# Shaping a nanobody against a Pseudoclavibacter cation transporter

The target is a cation transporter from an unclassified Pseudoclavibacter, possibly just one domain of it: MPMTSANTAPSRLRLILHVPDGLPEAAEVQRLRSAVDSLPGVSAAQVRTGHMQLDGTPVVTVDYSSVGPATPVDSLTGILAAIRSILDDRVESISVDQDPAK

The starting nanobody, numbered sequentially along its chain, is: QVQLQESGGGLVQAGGSLRLSCAASERTRSIWIMGWFRQAPGREREFLAQINWRDGSTYYAESVKDRTTISRDNAKNTVYLEMNNLNADDTGIYFCAASKINILLTTRLVDYWGQGTQVTVSS

Predicted complex (target, then binder):
């Protein structure tokens, strides 16, 4: 089901960035977290590395919440721009989870 | 890189139907969403429909949902758009689109565009 602003609005999104060629460096992770956390409407940004359980694919997760009247979907274009700026073409695909468990 | 090729455009009589195809150069782990936009002369690209490449779920623009169907053929790496009861306002260039993110498409979220195929509706 595609995510839309017409659905029940999530309070938090998790972007799961598939990076099959390997995990980014710690400095890149920190730059990504700082860039995301600096975006208007974004709060509580967390950027972590890991691997998918099913196939072991290396991943970076970007979790964030919205502030004020904005929803997390409203900030998505800015988040994606930050991801492209720092990770460039290393991201194969992105899956999106609404209201992920901590 | 994924390449998208539309086919099936051309001249259609008002009240008729269109059936477009979009072949992807490969079925790729990178693609979540395939969809269709159109562009009338002098206007911005308008979202029509999308299908989740992996689970088959669909979503339609409200303005066309009652006469539009998007579908896929996994064996051919192809997505289809059918639209019935055409009128002059349906004239335009129809574009196949693909995204690496499983979310509702906007033009800013499209990762790969096809070349477009012209559909002209005559009275």
């Amino acid at each position: 089901m595609p995510m839309t602003s017409a659905n029940t609005a999530p309070s938090r999104l998790r972007l799961i960035l598939h990076v099959p060629d390997g995990l980014p460096e710690a400095a890149e992770v920190q730059r990504l977290r700082s860039a995301v956390d600096s975006l208007p409407g974004v709060s509580a940004a967390q950027v972590r590395t890991g691997h998918m359980q099913l196939d072991g694919t290396p991943v970076v997760t970007v979790d964030y919440s919205s502030v004020g009247p904005a929803t997390p979907v409203d900030s998505l274009t800015g988040i994606l721009a930050a991801i492209r700026s720092i990770l460039d073409d290393r991201v194969e695909s992105i899956s999106v989870d609404q209201d992920p468990a901590k | 890189q994924v390449q998208l090729q539309e086919s099936g455009g051309g001249l259609v009589q008002a009240g008729g139907s269109l059936r477009l195809s979009c072949a992807a150069s490969e079925r790729t782990r990178s693609i979540w969403i395939m969809g269709w936009f159109r562009q009338a002369p002098g206007r911005e690209r308008e979202f029509l429909a999308q299908i989740n490449w992996r689970d088959g779920s669909t979503y339609y623009a409200e303005s066309v949902k009652d006469r539009t169907t998007i579908s896929r053929d996994n064996a051919k790496n192809t997505v289809y758009l059918e639209m019935n009861n055409l009128n002059a306002d349906d004239t335009g260039i129809y574009f196949c689109a693909a995204s690496k993110i499983n979310i509702l498409l906007t033009t800013r979220l499209v990762d790969y565009w096809g070349q477009g195929t012209q559909v002209t509706v005559s009275s």

All structures and outcomes here come from computation, and none has been measured in an experiment.

## Along the target's strand

Round 1 makes the substitution K100L in CDR3, and the result is a large predicted loss. The binder's K100 hydrogen-bonds to the backbone of target V91, while its own backbone pairs with that of target I94. The leucine variant cannot be placed on the target with confidence. Leucine has no polar tip, which suggests that this position needs a side chain able to donate hydrogen bonds.

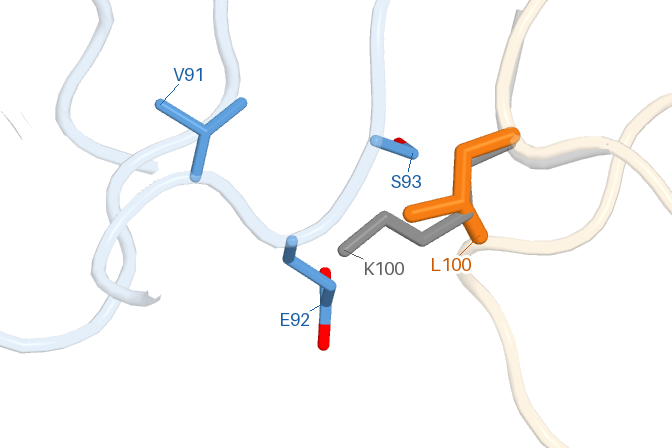
K100L laid onto the earlier design's pose near target V91, E92 and S93, with the old side chain gray, the new one orange and target residues blue. Here and below, any dashes link polar atoms that lie close in one sampled model; only those that persist from model to model count as bonds in the text.

Round 2 tries R29V in CDR1, for a large predicted loss. The binder's R29 only grazes target E92, and the variant's binding mode is uncertain. So light a contact hardly explains the outcome, though arginine's charge may help near an acidic residue.

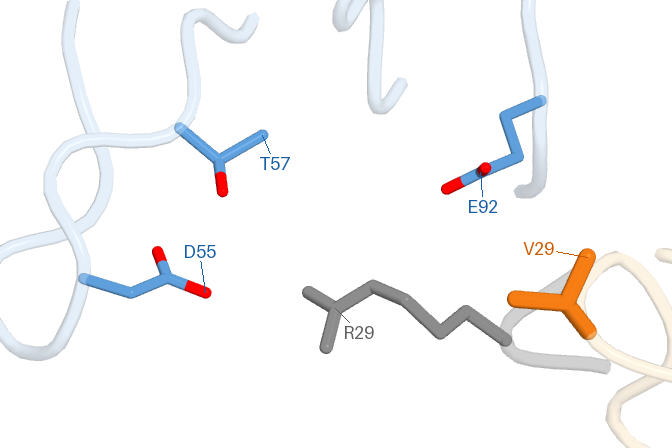
R29V with target D55, T57 and E92.

In round 3, S30A+N102G+I103L brings a large predicted loss. In the running best, S30 rests against target E92, N102 lies along target S95 and hydrogen-bonds to the backbone of V96, and I103 meets target M3. No reliable pose emerges for the variant. Glycine removes a side chain and may loosen CDR3, but the blame cannot be assigned to any one substitution.

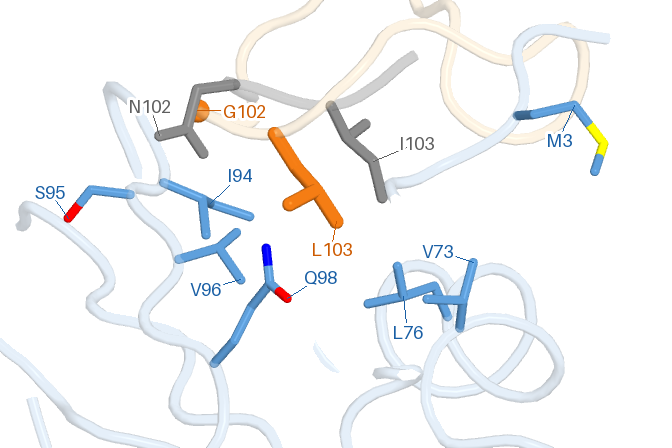
I103L and N102G with target M3, V73, L76 and I94 to V96.

Round 4 combines R54L+K100L+L109M and gives a predicted loss. The binder's R54, in CDR2, brushes target S93, and its L109, in CDR3, brushes target L80. Again the model finds no convincing placement. K100L is damaging by itself and could account for this, so little is learned about the other substitutions. The starting design remains the running best.

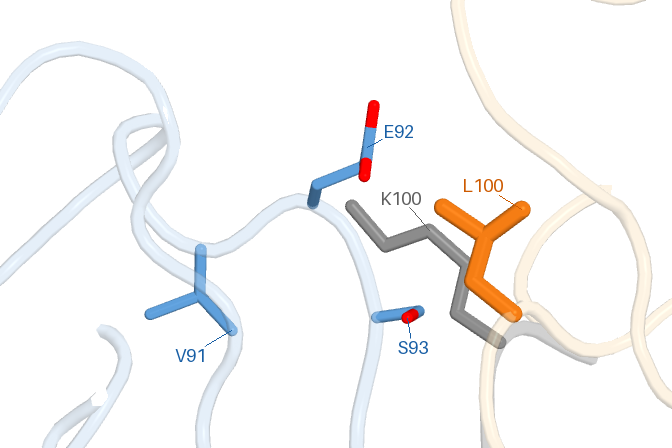
K100L laid onto the earlier design's pose beside target V91, E92 and S93.

## The middle of CDR3

Round 5 introduces I101V, with essentially no predicted change. The binder's I101 nestles among target L80, I94 and V96, a hydrophobic patch where helix meets strand. Valine, one carbon smaller, keeps L80 and I94 but no longer reaches V96. A branched nonpolar residue of either size seems adequate, and isoleucine stays.

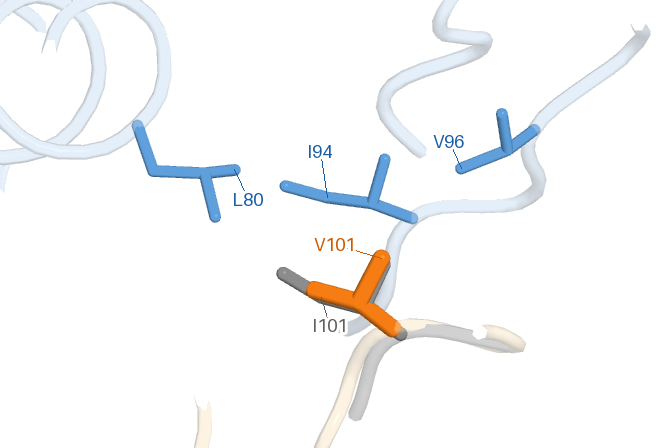
I101V with target L80, I94 and V96.

L104H, in round 6, also leaves the prediction about level. The binder's L104 forms a backbone-to-backbone hydrogen bond with target M3 and leans on T4, whereas histidine only skims both. These contacts with the target's N-terminal loop appear to contribute little. The substitution is not kept.

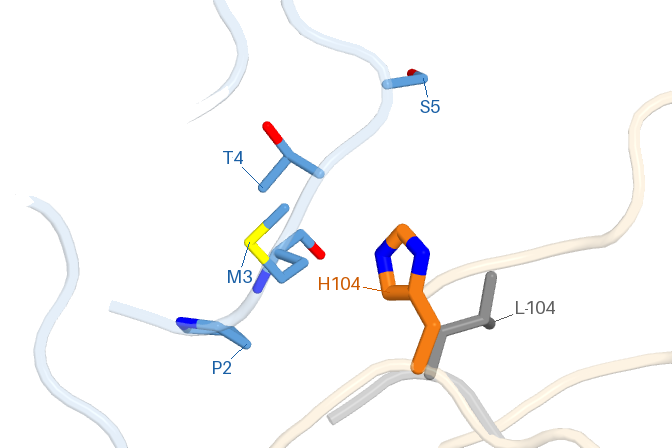
L104H with target P2, M3, T4 and S5.

Round 7 makes I103F, a predicted gain. Where isoleucine meets only target M3, phenylalanine also reaches target V73 and L76 on the helix, along with V96 and Q98. The larger ring probably covers nonpolar surface that isoleucine leaves open. The gain comes even though binder Y59 lets go of target P2 and binder L104 loses its hold on target M3 and T4. This design becomes the running best.

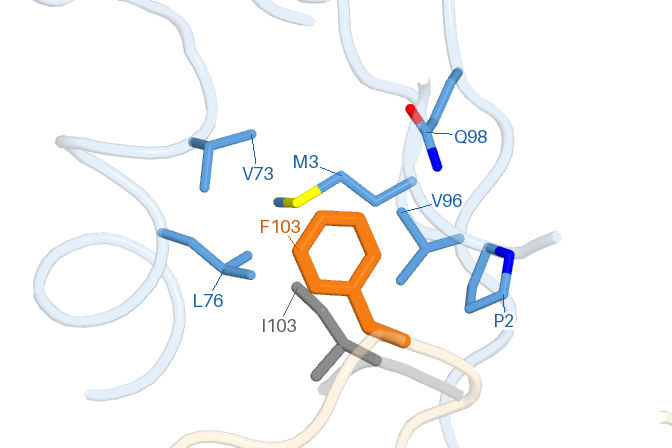
I103F with target M3, V73, L76, V96 and Q98.

## The flanks of the interface

In round 8, R108E in CDR3 produces a predicted loss. Both side chains make only glancing contact with target T77, and binder W32 even picks up a hydrogen bond to target S93. The contacts do not explain the result; the reversed charge may be unwelcome, or the loop's shape may depend on the arginine.

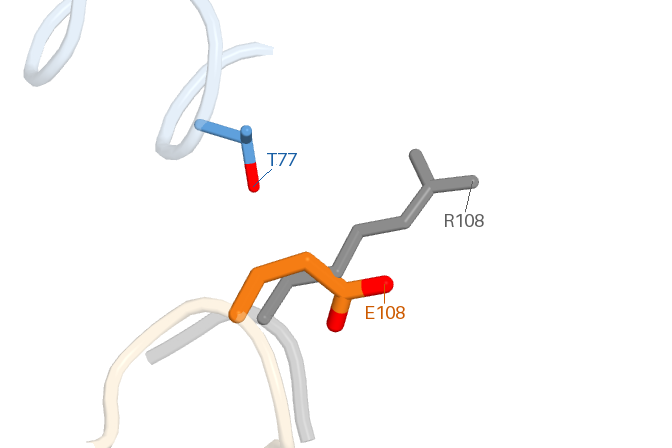
R108E with target T77.

Round 9 tests R54S, and a large predicted loss follows. The binder's R54 lies only loosely against target S93, yet with serine the complex is no longer modelled with confidence. Arginine's reach or charge evidently matters more than that faint contact implies.

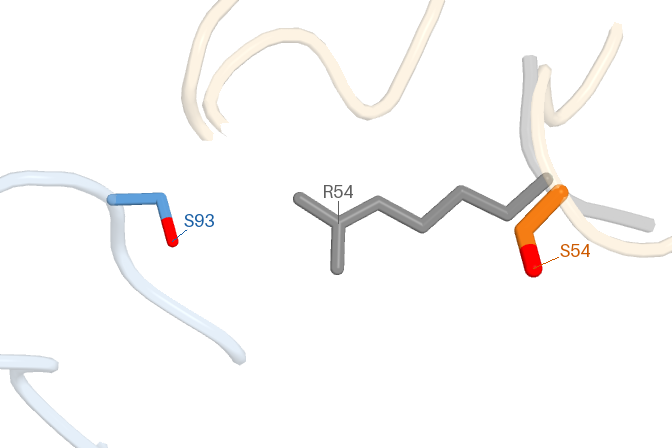
R54S with target S93.

Round 10 brings S30R+K100R+L104P, for a large predicted gain. The binder's R30 keeps serine's contact with target E92 and adds hydrogen bonds to the backbone of target D89 and V91. Its R100 preserves the backbone pairing with target I94 and hydrogen-bonds to the backbone of V91, despite sitting near the like charge of target R84. Its P104 settles against target M3, which leucine was by now only grazing.

Elsewhere, binder R29, W32 and I101 gain contact with target E92, S93 and V96, respectively. Arginine is well suited to donating hydrogen bonds to a loop's exposed carbonyls, and proline may stiffen CDR3, but their separate contributions are unknown. All three substitutions enter the running best.

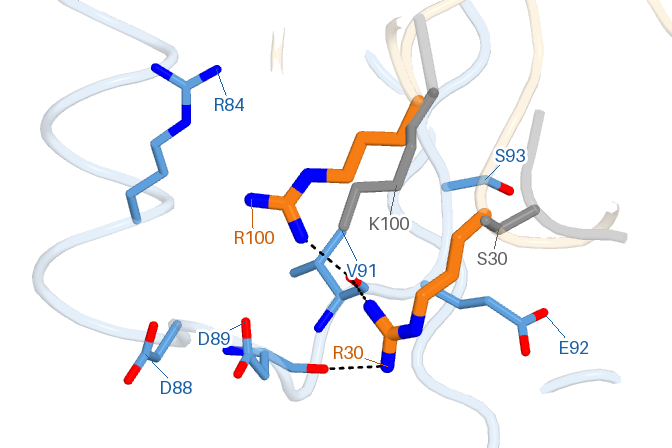
K100R and S30R with target R84, D88, D89, V91 and E92.

With R54L+Y59L+F103L, round 11 shows a large predicted loss. In the running best, R54 hydrogen-bonds to target S93 and Y59 rests on target P2; neither replacement holds a lasting contact. The binder's L103 keeps target V96 but falls short of V73 and L76, and its W32 slips off target I94 and S95. The damage agrees with rounds 7 and 9, though it cannot be divided among the substitutions.

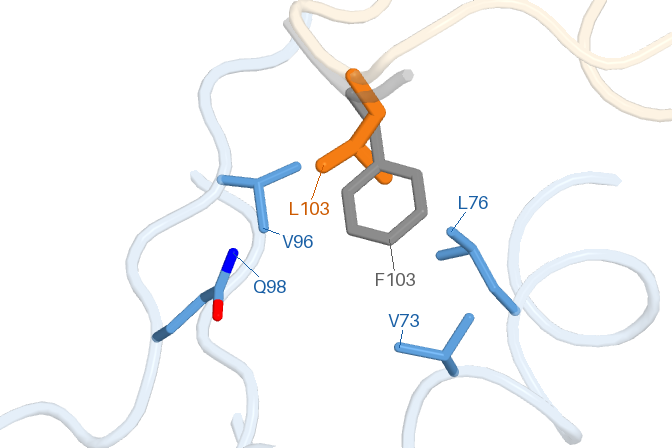
F103L with target V73, L76, V96 and Q98.

Round 12, P104D+L105F+L109N, ends in a large predicted loss. The binder's D104 trades proline's contact with target M3 for hydrogen bonds to target S5, and position 105 stays clear of the target with either residue. Its N109 gives up leucine's contact with target L76 and merely skirts L80 and R84. Binder F103 gains target T4, but W32 loses target I94 and R54 loses its bond to target S93. New polar contacts at the margin apparently cannot make up for those lost along the helix and strand.

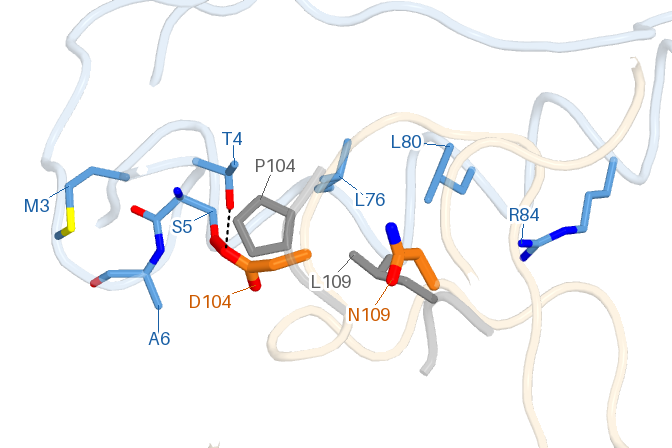
P104D and L109N with target M3, S5, L76, L80 and R84.

Round 13 makes D111E in CDR3, a predicted loss. The binder's D111 forms a salt bridge with target R84. Glutamate carries the same charge but hardly engages that arginine, and a new contact between binder R100 and target S93 does not compensate. The extra methylene probably puts the carboxylate out of position.

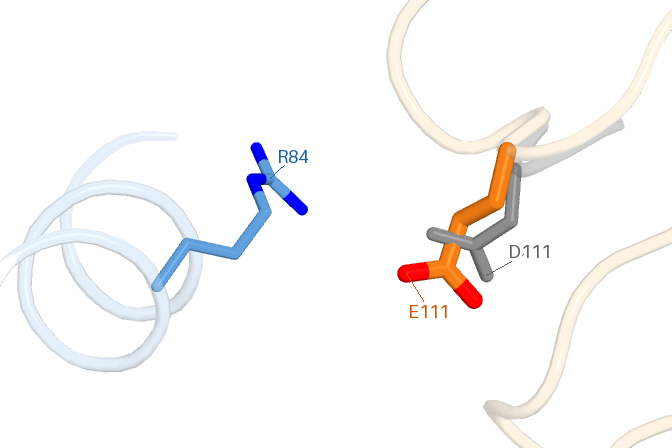
D111E with target R84.

R29K+W32I+L109I, in round 14, yields no clear predicted change. The binder's K29 lies against target E92 as arginine does. Its I32 retains target S93 but not tryptophan's contacts with I94 and S95, and its I109 sits more loosely on the target's helix. Binder R54 also loses its bond to target S93, and I101 its contact with target V96. The contacts do not explain why this costs so little, although retaining charge at 29 and nonpolar character at 32 and 109 may help. The running best is unchanged.

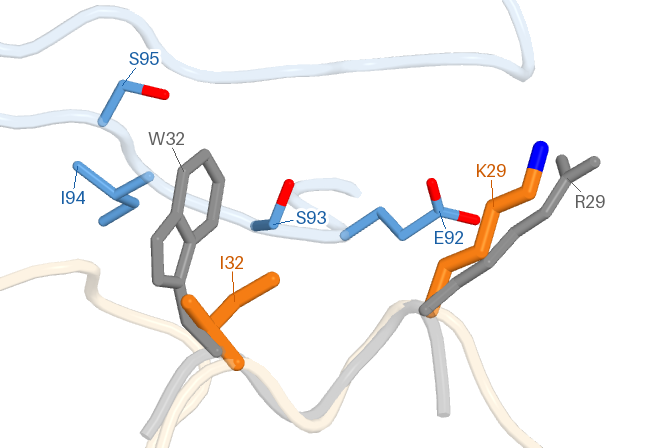
W32I and R29K with target E92, S93, I94 and S95.

Round 15 tries R100D and meets a large predicted loss. Aspartate might seem a better neighbor for target R84, but it only brushes that residue and forfeits the hydrogen bonds to target V91 and I94. Binder R30 also loses its grip on target D89 and E92. Together with K100L, this suggests that a long, positive hydrogen-bond donor matters more here than avoiding a nearby like charge.

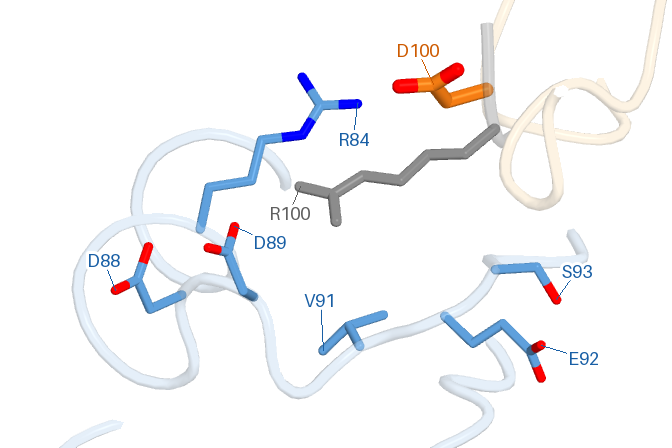
R100D with target R84, D88, D89, V91 and E92.

## CDR3 between helix and strand

In round 16, N102S+F103H+L109H gives a large predicted loss. The binder's S102 keeps the backbone pairing with target I94 and adds a hydrogen bond to the backbone of V96, while its H109 touches target L80 as well as L76. Its H103 holds target L76 but loses V73 and V96. A smaller, more polar ring on this hydrophobic patch is a plausible cause, though it is not tested alone.

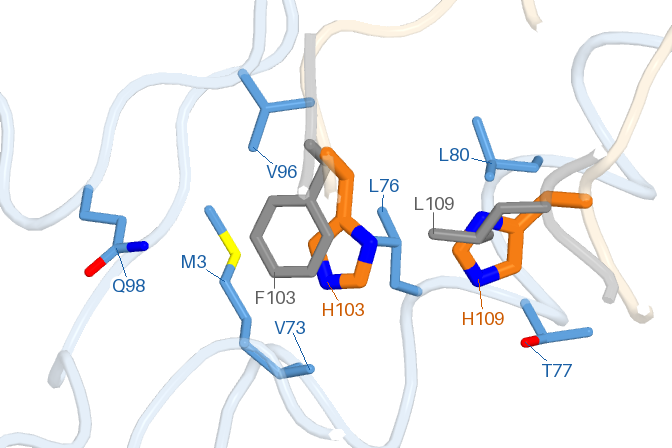
F103H and L109H with target V73, L76, L80 and V96.

Round 17 makes N102R, and the outcome is a large predicted loss. The backbone pairing with target I94 survives, but arginine adds no contact of its own, and binder W32 comes away from target S93 and I94. A long, charged side chain may crowd this part of the interface.

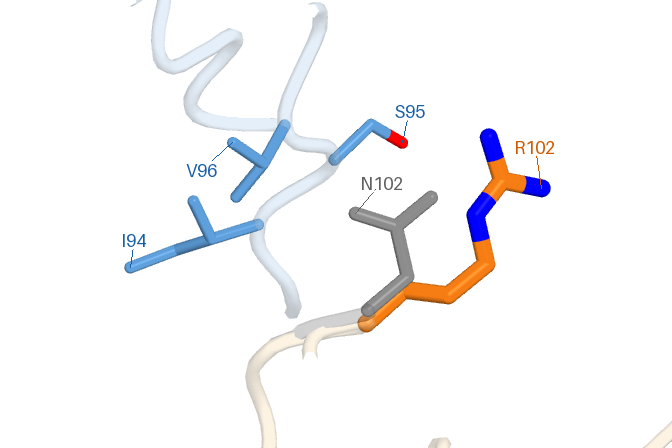
N102R with target I94, S95 and V96.

Round 18 makes N102Q, and the outcome is a predicted gain. Glutamine keeps the pairing with target I94, lies against S95 and hydrogen-bonds to the backbone of V96. Asparagine has those last contacts in the starting design but lacks them in the running best, so a slightly longer neutral amide may fit the altered loop better. Although binder W32 loses target S93 and F103 loses target V96, the variant becomes the running best.

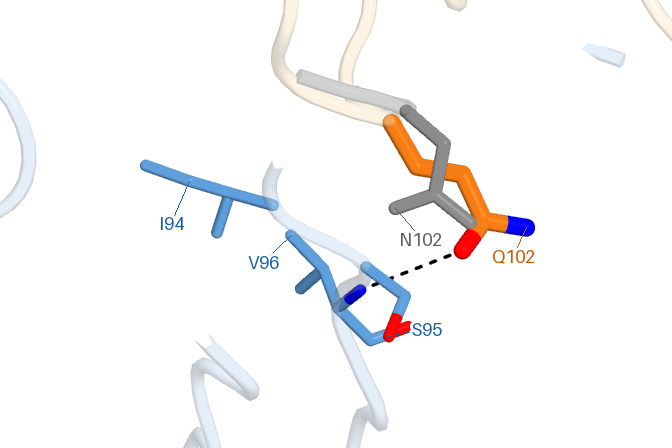
N102Q with target I94, S95 and V96.

For R30S+F103I+R108S, round 19 returns a large predicted loss. The binder's S30 still meets target E92 but lacks arginine's hydrogen bonds to the target's loop. Its I103 touches target V96 in place of V73, and its S108 retains only a trace of arginine's contact with target T77. Binder R29, R100 and I101 also lose contacts with target E92, D88 and V96, respectively. The result fits earlier lessons at all three positions without isolating any.

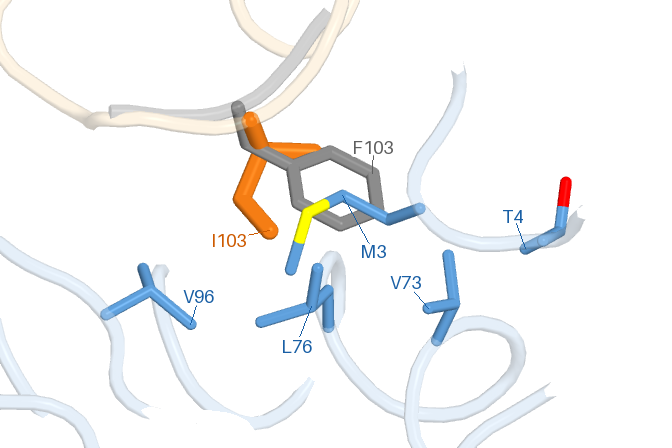
F103I with target M3, V73, L76 and V96.

## What this target wants

The best design overall comes from round 18. It carries S30R+K100R+N102Q+I103F+L104P, has a confidently modelled interface and represents a large predicted gain over the start.

Its sequence is: QVQLQESGGGLVQAGGSLRLSCAASERTRRIWIMGWFRQAPGREREFLAQINWRDGSTYYAESVKDRTTISRDNAKNTVYLEMNNLNADDTGIYFCAASRIQFPLTTRLVDYWGQGTQVTVSS

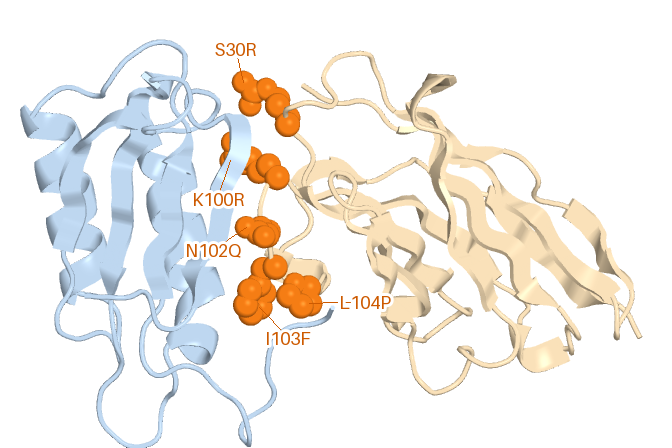
The whole final complex, with the target pale blue, the binder pale orange and the side chains that differ from the start shown as orange spheres.

The predictions favor a CDR3 that pairs its backbone with the target's strand at I94, through binder positions 100 and 102, and covers the adjoining hydrophobic patch. Binder position 101 suits isoleucine or valine against target L80 and I94, while 103 does best with phenylalanine reaching target V73 and L76. At 102, glutamine is preferred for its fit along target S95 and V96.

Around the target's D88 to E92 stretch, the predictions favor long, positive side chains: arginine at binder positions 30 and 100 to bond with the backbone, and a basic residue at 29 beside target E92. They also favor keeping binder R54 by target S93, R108 by target T77 and D111 in its salt bridge with target R84. Binder positions 32 and 104 appear more forgiving, and proline at 104 is supported only as part of a combination.

The changes to avoid, by these predictions, are leucine or aspartate at 100, arginine at 102, valine at 29, serine at 54, and glutamate at 108 or 111. Smaller or more polar replacements for F103 also look unfavorable.